# Mutating a nanobody against an archaeal HIT family protein

The target, a HIT family protein from Archaea: MNDCIFCKIIEKQIPSTIIYEDTVVLGILDINPANKGHVLIIVKNHYPDTITTPEDEFVSVMAATKMIAKATITALGADAYNIIINNGKASGQVIPHLHVHIVPRFPDDGLHLEWPHKKYAEGEIDEIAGKIRGELE

The starting nanobody, numbered sequentially along its chain rather than by an antibody scheme: QVQLQESGGGLVQAGGSLRLSCAASGYSVSDYNSGWYRQAPGKEREFVAAISFGGTTAYADSVKGRFTISRDNAKNTVYLQMNSLKPEDTAVYYCAANNPRRPGKIYWGQGTQVTVSS

Predicted structure:
Amino acid sequence: MNDCIFCKIIEKQIPSTIIYEDTVVLGILDINPANKGHVLIIVKNHYPDTITTPEDEFVSVMAATKMIAKATITALGADAYNIIINNGKASGQVIPHLHVHIVPRFPDDGLHLEWPHKKYAEGEIDEIAGKIRGELE
Amino acid sequence: QVQLQESGGGLVQAGGSLRLSCAASGYSVSDYNSGWYRQAPGKEREFVAAISFGGTTAYADSVKGRFTISRDNAKNTVYLQMNSLKPEDTAVYYCAANNPRRPGKIYWGQGTQVTVSS
Repeated sequence: MNDCIFCKIIEKQIPSTIIYEDTVVLGILDINPANKGHVLIIVKNHYPDTITTPEDEFVSVMAATKMIAKATITALGADAYNIIINNGKASGQVIPHLHVHIVPRFPDDGLHLEWPHKKYAEGEIDEIAGKIRGELE
Repeated sequence: QVQLQESGGGLVQAGGSLRLSCAASGYSVSDYNSGWYRQAPGKEREFVAAISFGGTTAYADSVKGRFTISRDNAKNTVYLQMNSLKPEDTAVYYCAANNPRRPGKIYWGQGTQVTVSS
């Protein structure tokens, strides 16, 4: 995908700070971090999101994410971390190429990942649960 | 003990073909991610192709349509079929593998020389 910045980074057409690489996955530092040590875990093939990514490659991405998250929080002395995948424009995905954010977290770090709480109408939670279960079959 | 042994390199005329083999031992190729990398003199090692444990393939743009990665689980071997070879494909080719469930360790072969003359 010639217009994708992550594809260009994978092909080394654009410089990056690589912290991990294997045959499926590239791990880099985000140059505009939410906190210092903000890592991006990028699948090498171009898939826009989680659902479109083949299962075998998604497994590799998530295994690398777990290992790198441990290394990241240890190196930074972080108390906590977020693992975030934005899938689709409404979730905040800017670059439609599957990538996982690892964001180290610290007390009072100024990051706000809060959302309003909504309510179900009478019977609505069970109706929605039934619809979801029906799609799992 | 995980070991990877490449073979099939050599001298070939531009436009020709070669097939590289990577014989694996100490694991089943169907359980690992496998790949090919290459390194030309004075350049960094670069990605060529990969095949994931589930069979999904990936290719560098410079080799798409000319190179095909495959594997034979019964022979425990990964292949790189290289067609329409160009002088810029001249490099040492390395087989690589990693366990997708225990990432962080990449196993490398010793490399095999491919030389493409014009």

None of these binders has been made or tested, so all structures and effects on binding are predictions.

## 1. What does S52→T do?

The binder's S52, in CDR2, hydrogen-bonds to target D56 and packs against it. The mutant is expected to be a stronger binder than the starting design, and T52 is carried forward.

Threonine keeps both interactions. Elsewhere, binder D61 comes to rest against target E11, while binder G55 loses its backbone hydrogen bond to D56. The added methyl group may hold the hydroxyl more steadily against the aspartate.

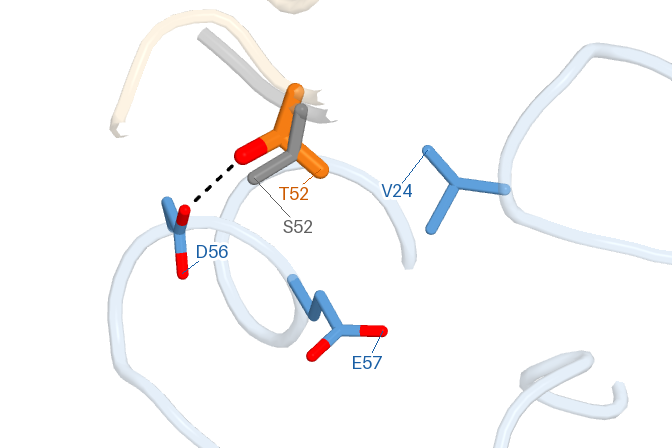
S52→T beside target V24, D56 and E57, with the old side chain in gray, the new one in orange and target residues in blue. Only one of the repeated predictions is pictured each time, with dashes for its possible hydrogen bonds; a bond that most other predictions lack is treated as absent in the text.

## 2. How do N33→S, F53→H and Y59→N fare together?

The binder's N33, in CDR1, lies against target V24 and hydrogen-bonds to target S60. In CDR2, F53 packs on target D56 and V59, while Y59 only grazes target E11 and N45. The combination is predicted to be very harmful and is dropped.

The mutant cannot be placed on the target with confidence, so its contacts are unknown. Shortening N33 and making the ring at 53 polar could both matter, but no single mutation can be blamed.

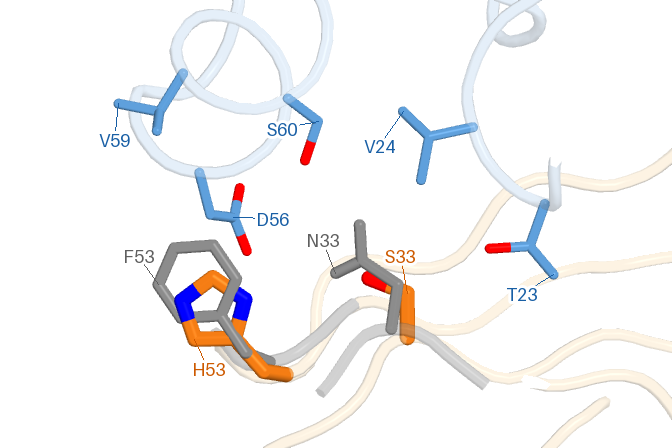
N33→S and F53→H, with target T23, V24, D56, V59 and S60.

## 3. What happens with I106→Y?

The binder's I106, in CDR3, rests against target D22. In silico, the tyrosine mutant underperforms the best design so far, so isoleucine stays.

Y106 packs on target D22 and T23 and hydrogen-bonds to the T23 backbone. However, binder N98 loses its hold on those same residues, and the salt bridge from binder E44 to target K12 disappears. The larger ring may be displacing a neighbor, offsetting its own gains.

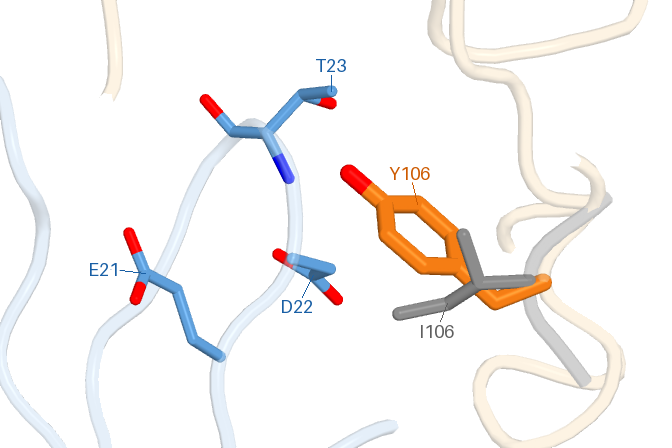
I106→Y near target E21, D22 and T23.

## 4. What is the effect of A50→T?

The methyl group of binder A50, in CDR2, sits against target T23. Threonine here is expected to give a much weaker binder, and A50 is retained.

T50 keeps that packing and adds a hydrogen bond to the T23 backbone. New contacts form elsewhere too, but binder T52 stops packing on target D56, and binder F53 leaves target V59. A branched side chain probably needs more room than this spot offers and shifts the rest of CDR2.

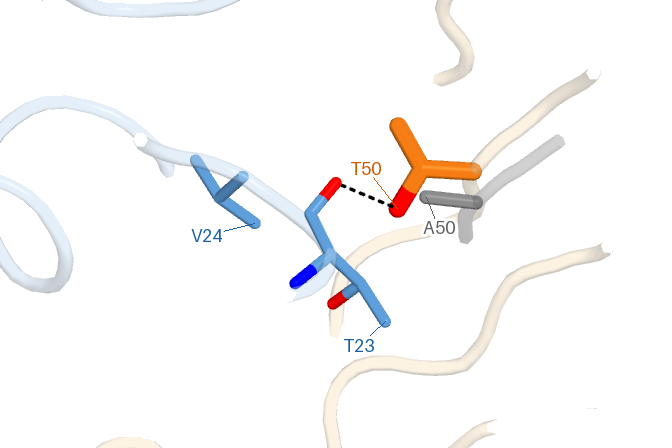
A50→T beside target T23 and V24.

## 5. How does the binder respond to N98→S?

In CDR3, binder N98 packs on target D22 and hydrogen-bonds to target T23. The mutation is predicted to be harmless but brings no clear gain, so it is not adopted.

The shorter serine makes no lasting contact with the target, while binder Y37 now packs on T23. Either that compensates, or the asparagine's contacts were worth little.

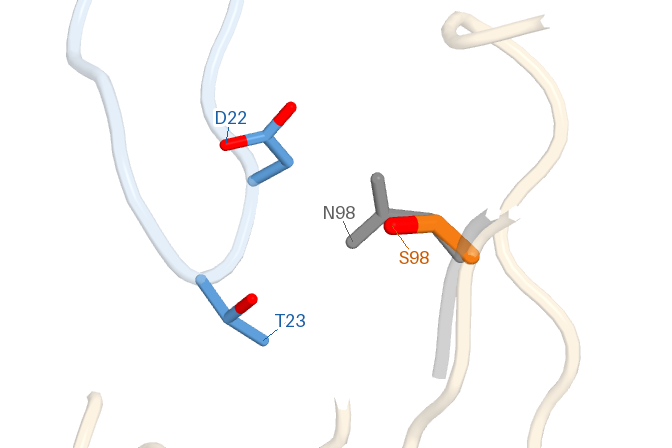
N98→S with target D22 and T23.

## 6. What comes of combining T52→S, P103→V and G104→N?

The binder's T52 packs on and hydrogen-bonds to target D56. In CDR3, P103 lies against the target's helical A63, A64 and M67, and the backbone of G104 hydrogen-bonds to target Y20. This mutant underperforms by a wide margin in silico and is discarded.

S52 keeps only the hydrogen bond, V103 has no stable contact, and N104 merely brushes M67. Proline and glycine have unusual backbone preferences, so replacing both may reshape the loop. Undoing the first mutation probably adds to the cost.

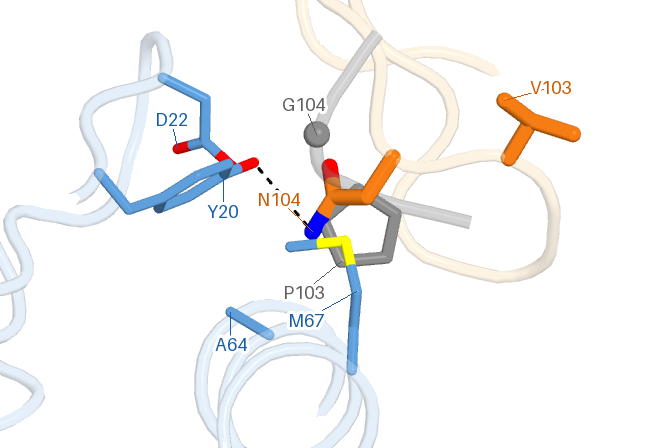
P103→V and G104→N with target Y20, D22, A64 and M67, the earlier binder superimposed on the new pose.

## 7. What does F53→V change?

The ring of binder F53 spans target D56 and V59. A far weaker binder is expected with valine, and phenylalanine remains.

V53 hardly reaches D56 and no longer packs on V59. Hydrophobicity alone appears insufficient here, and the ring's reach and flat face are probably what count.

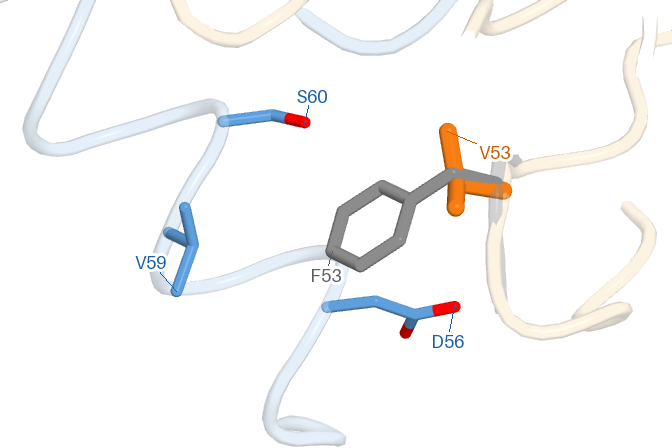
F53→V beside target D56, V59 and S60.

## 8. How does the trio S34→R, T57→K and G104→N perform?

The binder's S34, in CDR1, is at the edge of target T23. Binder T57 and G104 use their backbones to hydrogen-bond to target N45 and Y20, respectively. Together the mutations are predicted to be harmful, and none is kept.

R34 still only skims T23 and K57 keeps the backbone bond, so neither positive charge finds a partner. N104 packs on target M67, the Y20 bond passes to binder P103, and binder N98 stops packing on target D22. A rearranged CDR3 could explain the decline, though G104→N is never tried alone.

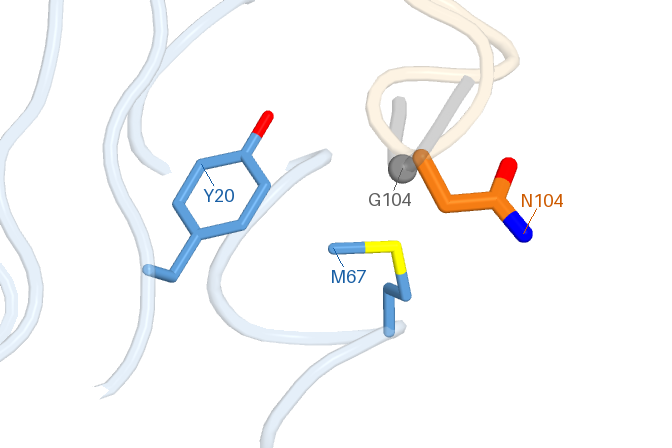
G104→N with target Y20 and M67.

## 9. What about G54→K?

In the best design so far, binder G54 in CDR2 makes only glancing contact with target D56. The lysine mutant underperforms in silico, leaving glycine in place.

K54 packs on D56 without forming a salt bridge, and the neighboring F53 loses its packing on target V59. Glycine may allow the turn that positions this ring.

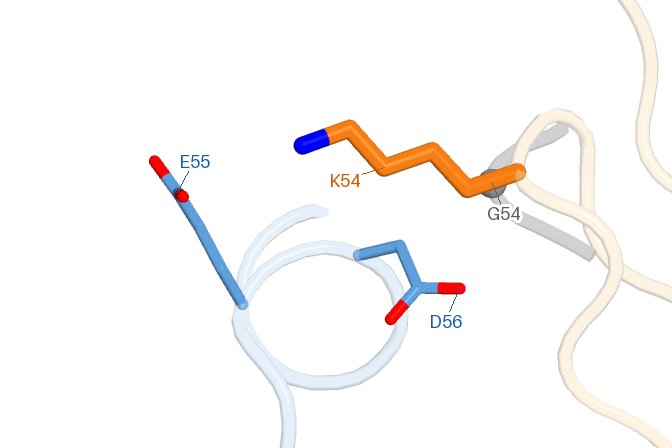
G54→K near target E55 and D56.

## 10. What do A58→N, N99→D and R101→F do as a group?

The binder's A58, in CDR2, just reaches target N45, while N99 and R101 in CDR3 have no consistent target contact. The set is predicted to be helpful, and all three mutations enter the best design so far.

N58 packs on N45 and F101 on target V59, while D99 stays clear of the target. In the binder's framework, Y37 gains packing on target T23, but E44 and F47 lose contacts with target K12 and K44. Binder N98 also stops packing on target D22. The new packing may outweigh these losses, though the credit cannot be divided among the mutations.

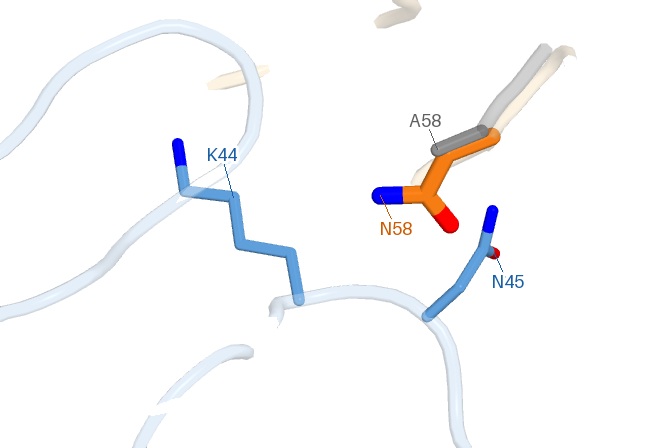
A58→N beside target K44 and N45.

## 11. What follows from S34→A?

The binder's S34 has only marginal contact with target T23. In silico, the mutant performs about as well as the best design so far, which keeps its serine.

A34 is just as peripheral, suggesting that the hydroxyl contributes little to the interface.

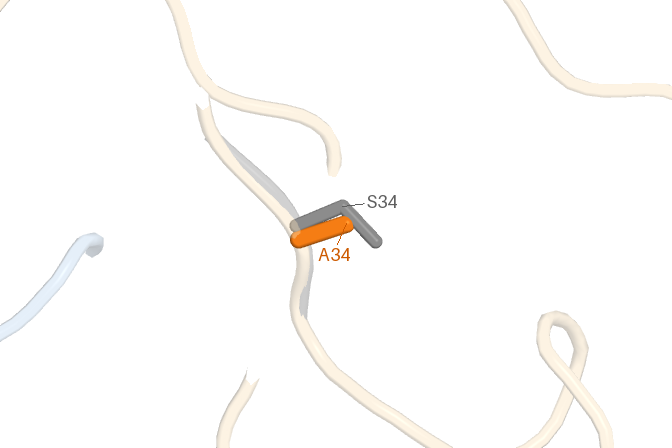
S34→A, with no target residue close enough to be drawn.

## 12. How does F101→L compare?

The binder's F101 packs on target V59. Leucine is predicted to be harmless, with no real advantage, so F101 stays.

L101 makes only faint contact with V59. The ring's packing therefore seems dispensable, and the gain in mutant 10 may owe more to removing arginine or to the other two mutations.

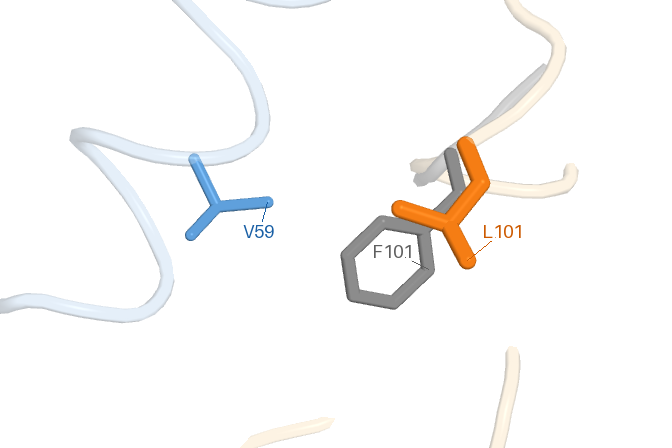
F101→L with target V59.

## 13. What results from T56→H?

The binder's T56, in CDR2, hydrogen-bonds to target D56 and lies against target E57. The histidine mutant is expected to be a weaker binder and is set aside.

H56 still hydrogen-bonds to D56 and packs on target P54, D56 and E57, while binder G54 gains a backbone bond to D56. These contacts do not explain the decline.

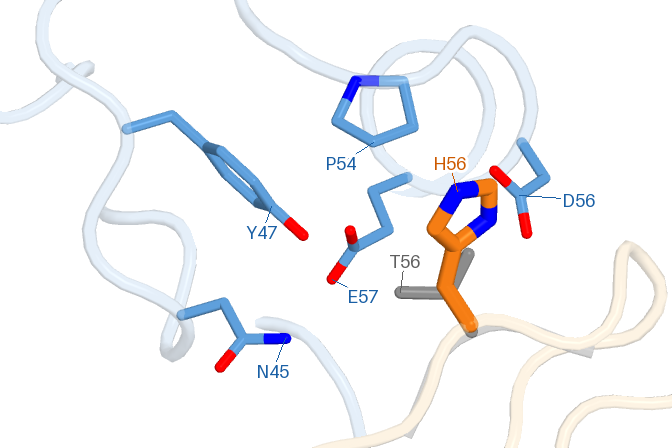
T56→H among target N45, Y47, P54, D56 and E57.

## 14. What is the result of F53→K?

The ring of binder F53 rests on the acidic target D56. Lysine is predicted to be very harmful, and F53 is kept.

K53 scarcely meets D56 despite their opposite charges. Binder T52 loses its packing on that aspartate, binder T56 loses a hydrogen bond to it, and several backbone bonds rearrange. As with valine, the likely problem is the missing ring, which may help seat CDR2.

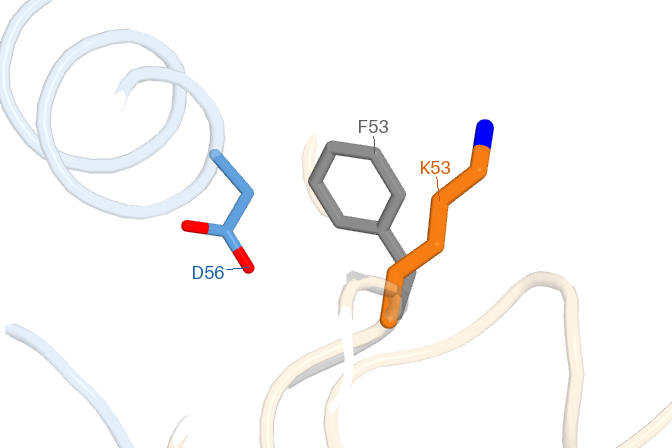
F53→K beside target D56.

## 15. What does N98→Y do?

At this stage, binder N98 contacts the target through a hydrogen bond to T23. The mutant outperforms the best design so far in silico, and Y98 is adopted.

Tyrosine both packs on and hydrogen-bonds to target D22 and T23, although binder N33 loses its packing on target V24 and binder Y37 its bond to target K44. Since serine here made little difference, asparagine probably underused a space that a ring with a polar tip can fill.

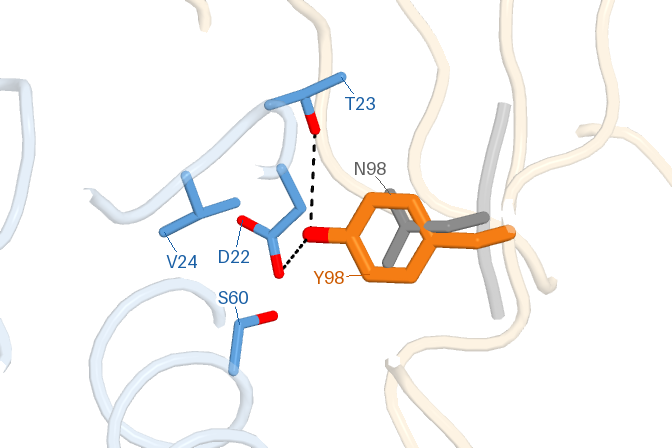
N98→Y with target D22, T23, V24 and S60.

## What does this target want from a binder?

The best design overall carries S52→T, A58→N, N98→Y, N99→D and R101→F. It is expected to be a much stronger binder than the starting design, and its interface is predicted with confidence.

Its sequence: QVQLQESGGGLVQAGGSLRLSCAASGYSVSDYNSGWYRQAPGKEREFVAAITFGGTTNYADSVKGRFTISRDNAKNTVYLQMNSLKPEDTAVYYCAAYDPFRPGKIYWGQGTQVTVSS

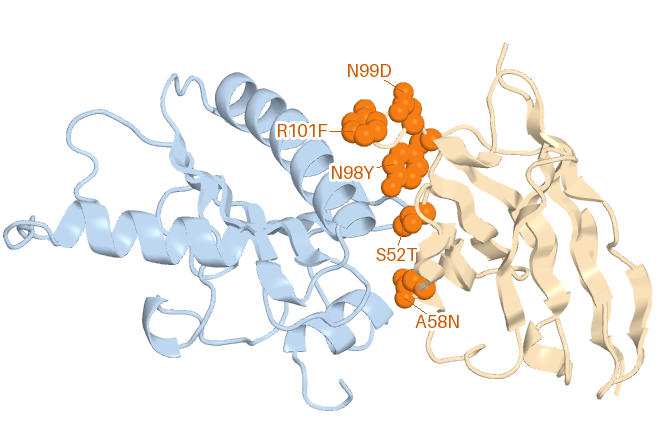
The whole final complex, with the target in pale blue, the binder in pale orange and side chains that differ from the start as orange spheres.

Around target D56 and V59, the predictions favor a CDR2 with threonines at 52 and 56 for hydrogen bonding, phenylalanine at 53 for packing and glycine at 54. At the target's D22–T23 loop, they favor tyrosine at binder position 98, a small alanine at 50 and isoleucine at 106, with framework Y37 alongside.

Binder P103 and G104, which meet target A63, M67 and Y20, look worth keeping, although they were changed only in combinations. The same goes for binder N33, which bonds to target S60. Binder N58 packs on target N45, but its individual value is unknown. Binder position 34 accepts serine or alanine, and 101 accepts phenylalanine or leucine.

The predictions disfavor removing the ring at binder position 53, placing lysine at 53 or 54 despite the nearby acid, and the larger residues tried at 50, 56 and 106. Added contacts are not enough on their own, and they often come at the expense of a neighbor's.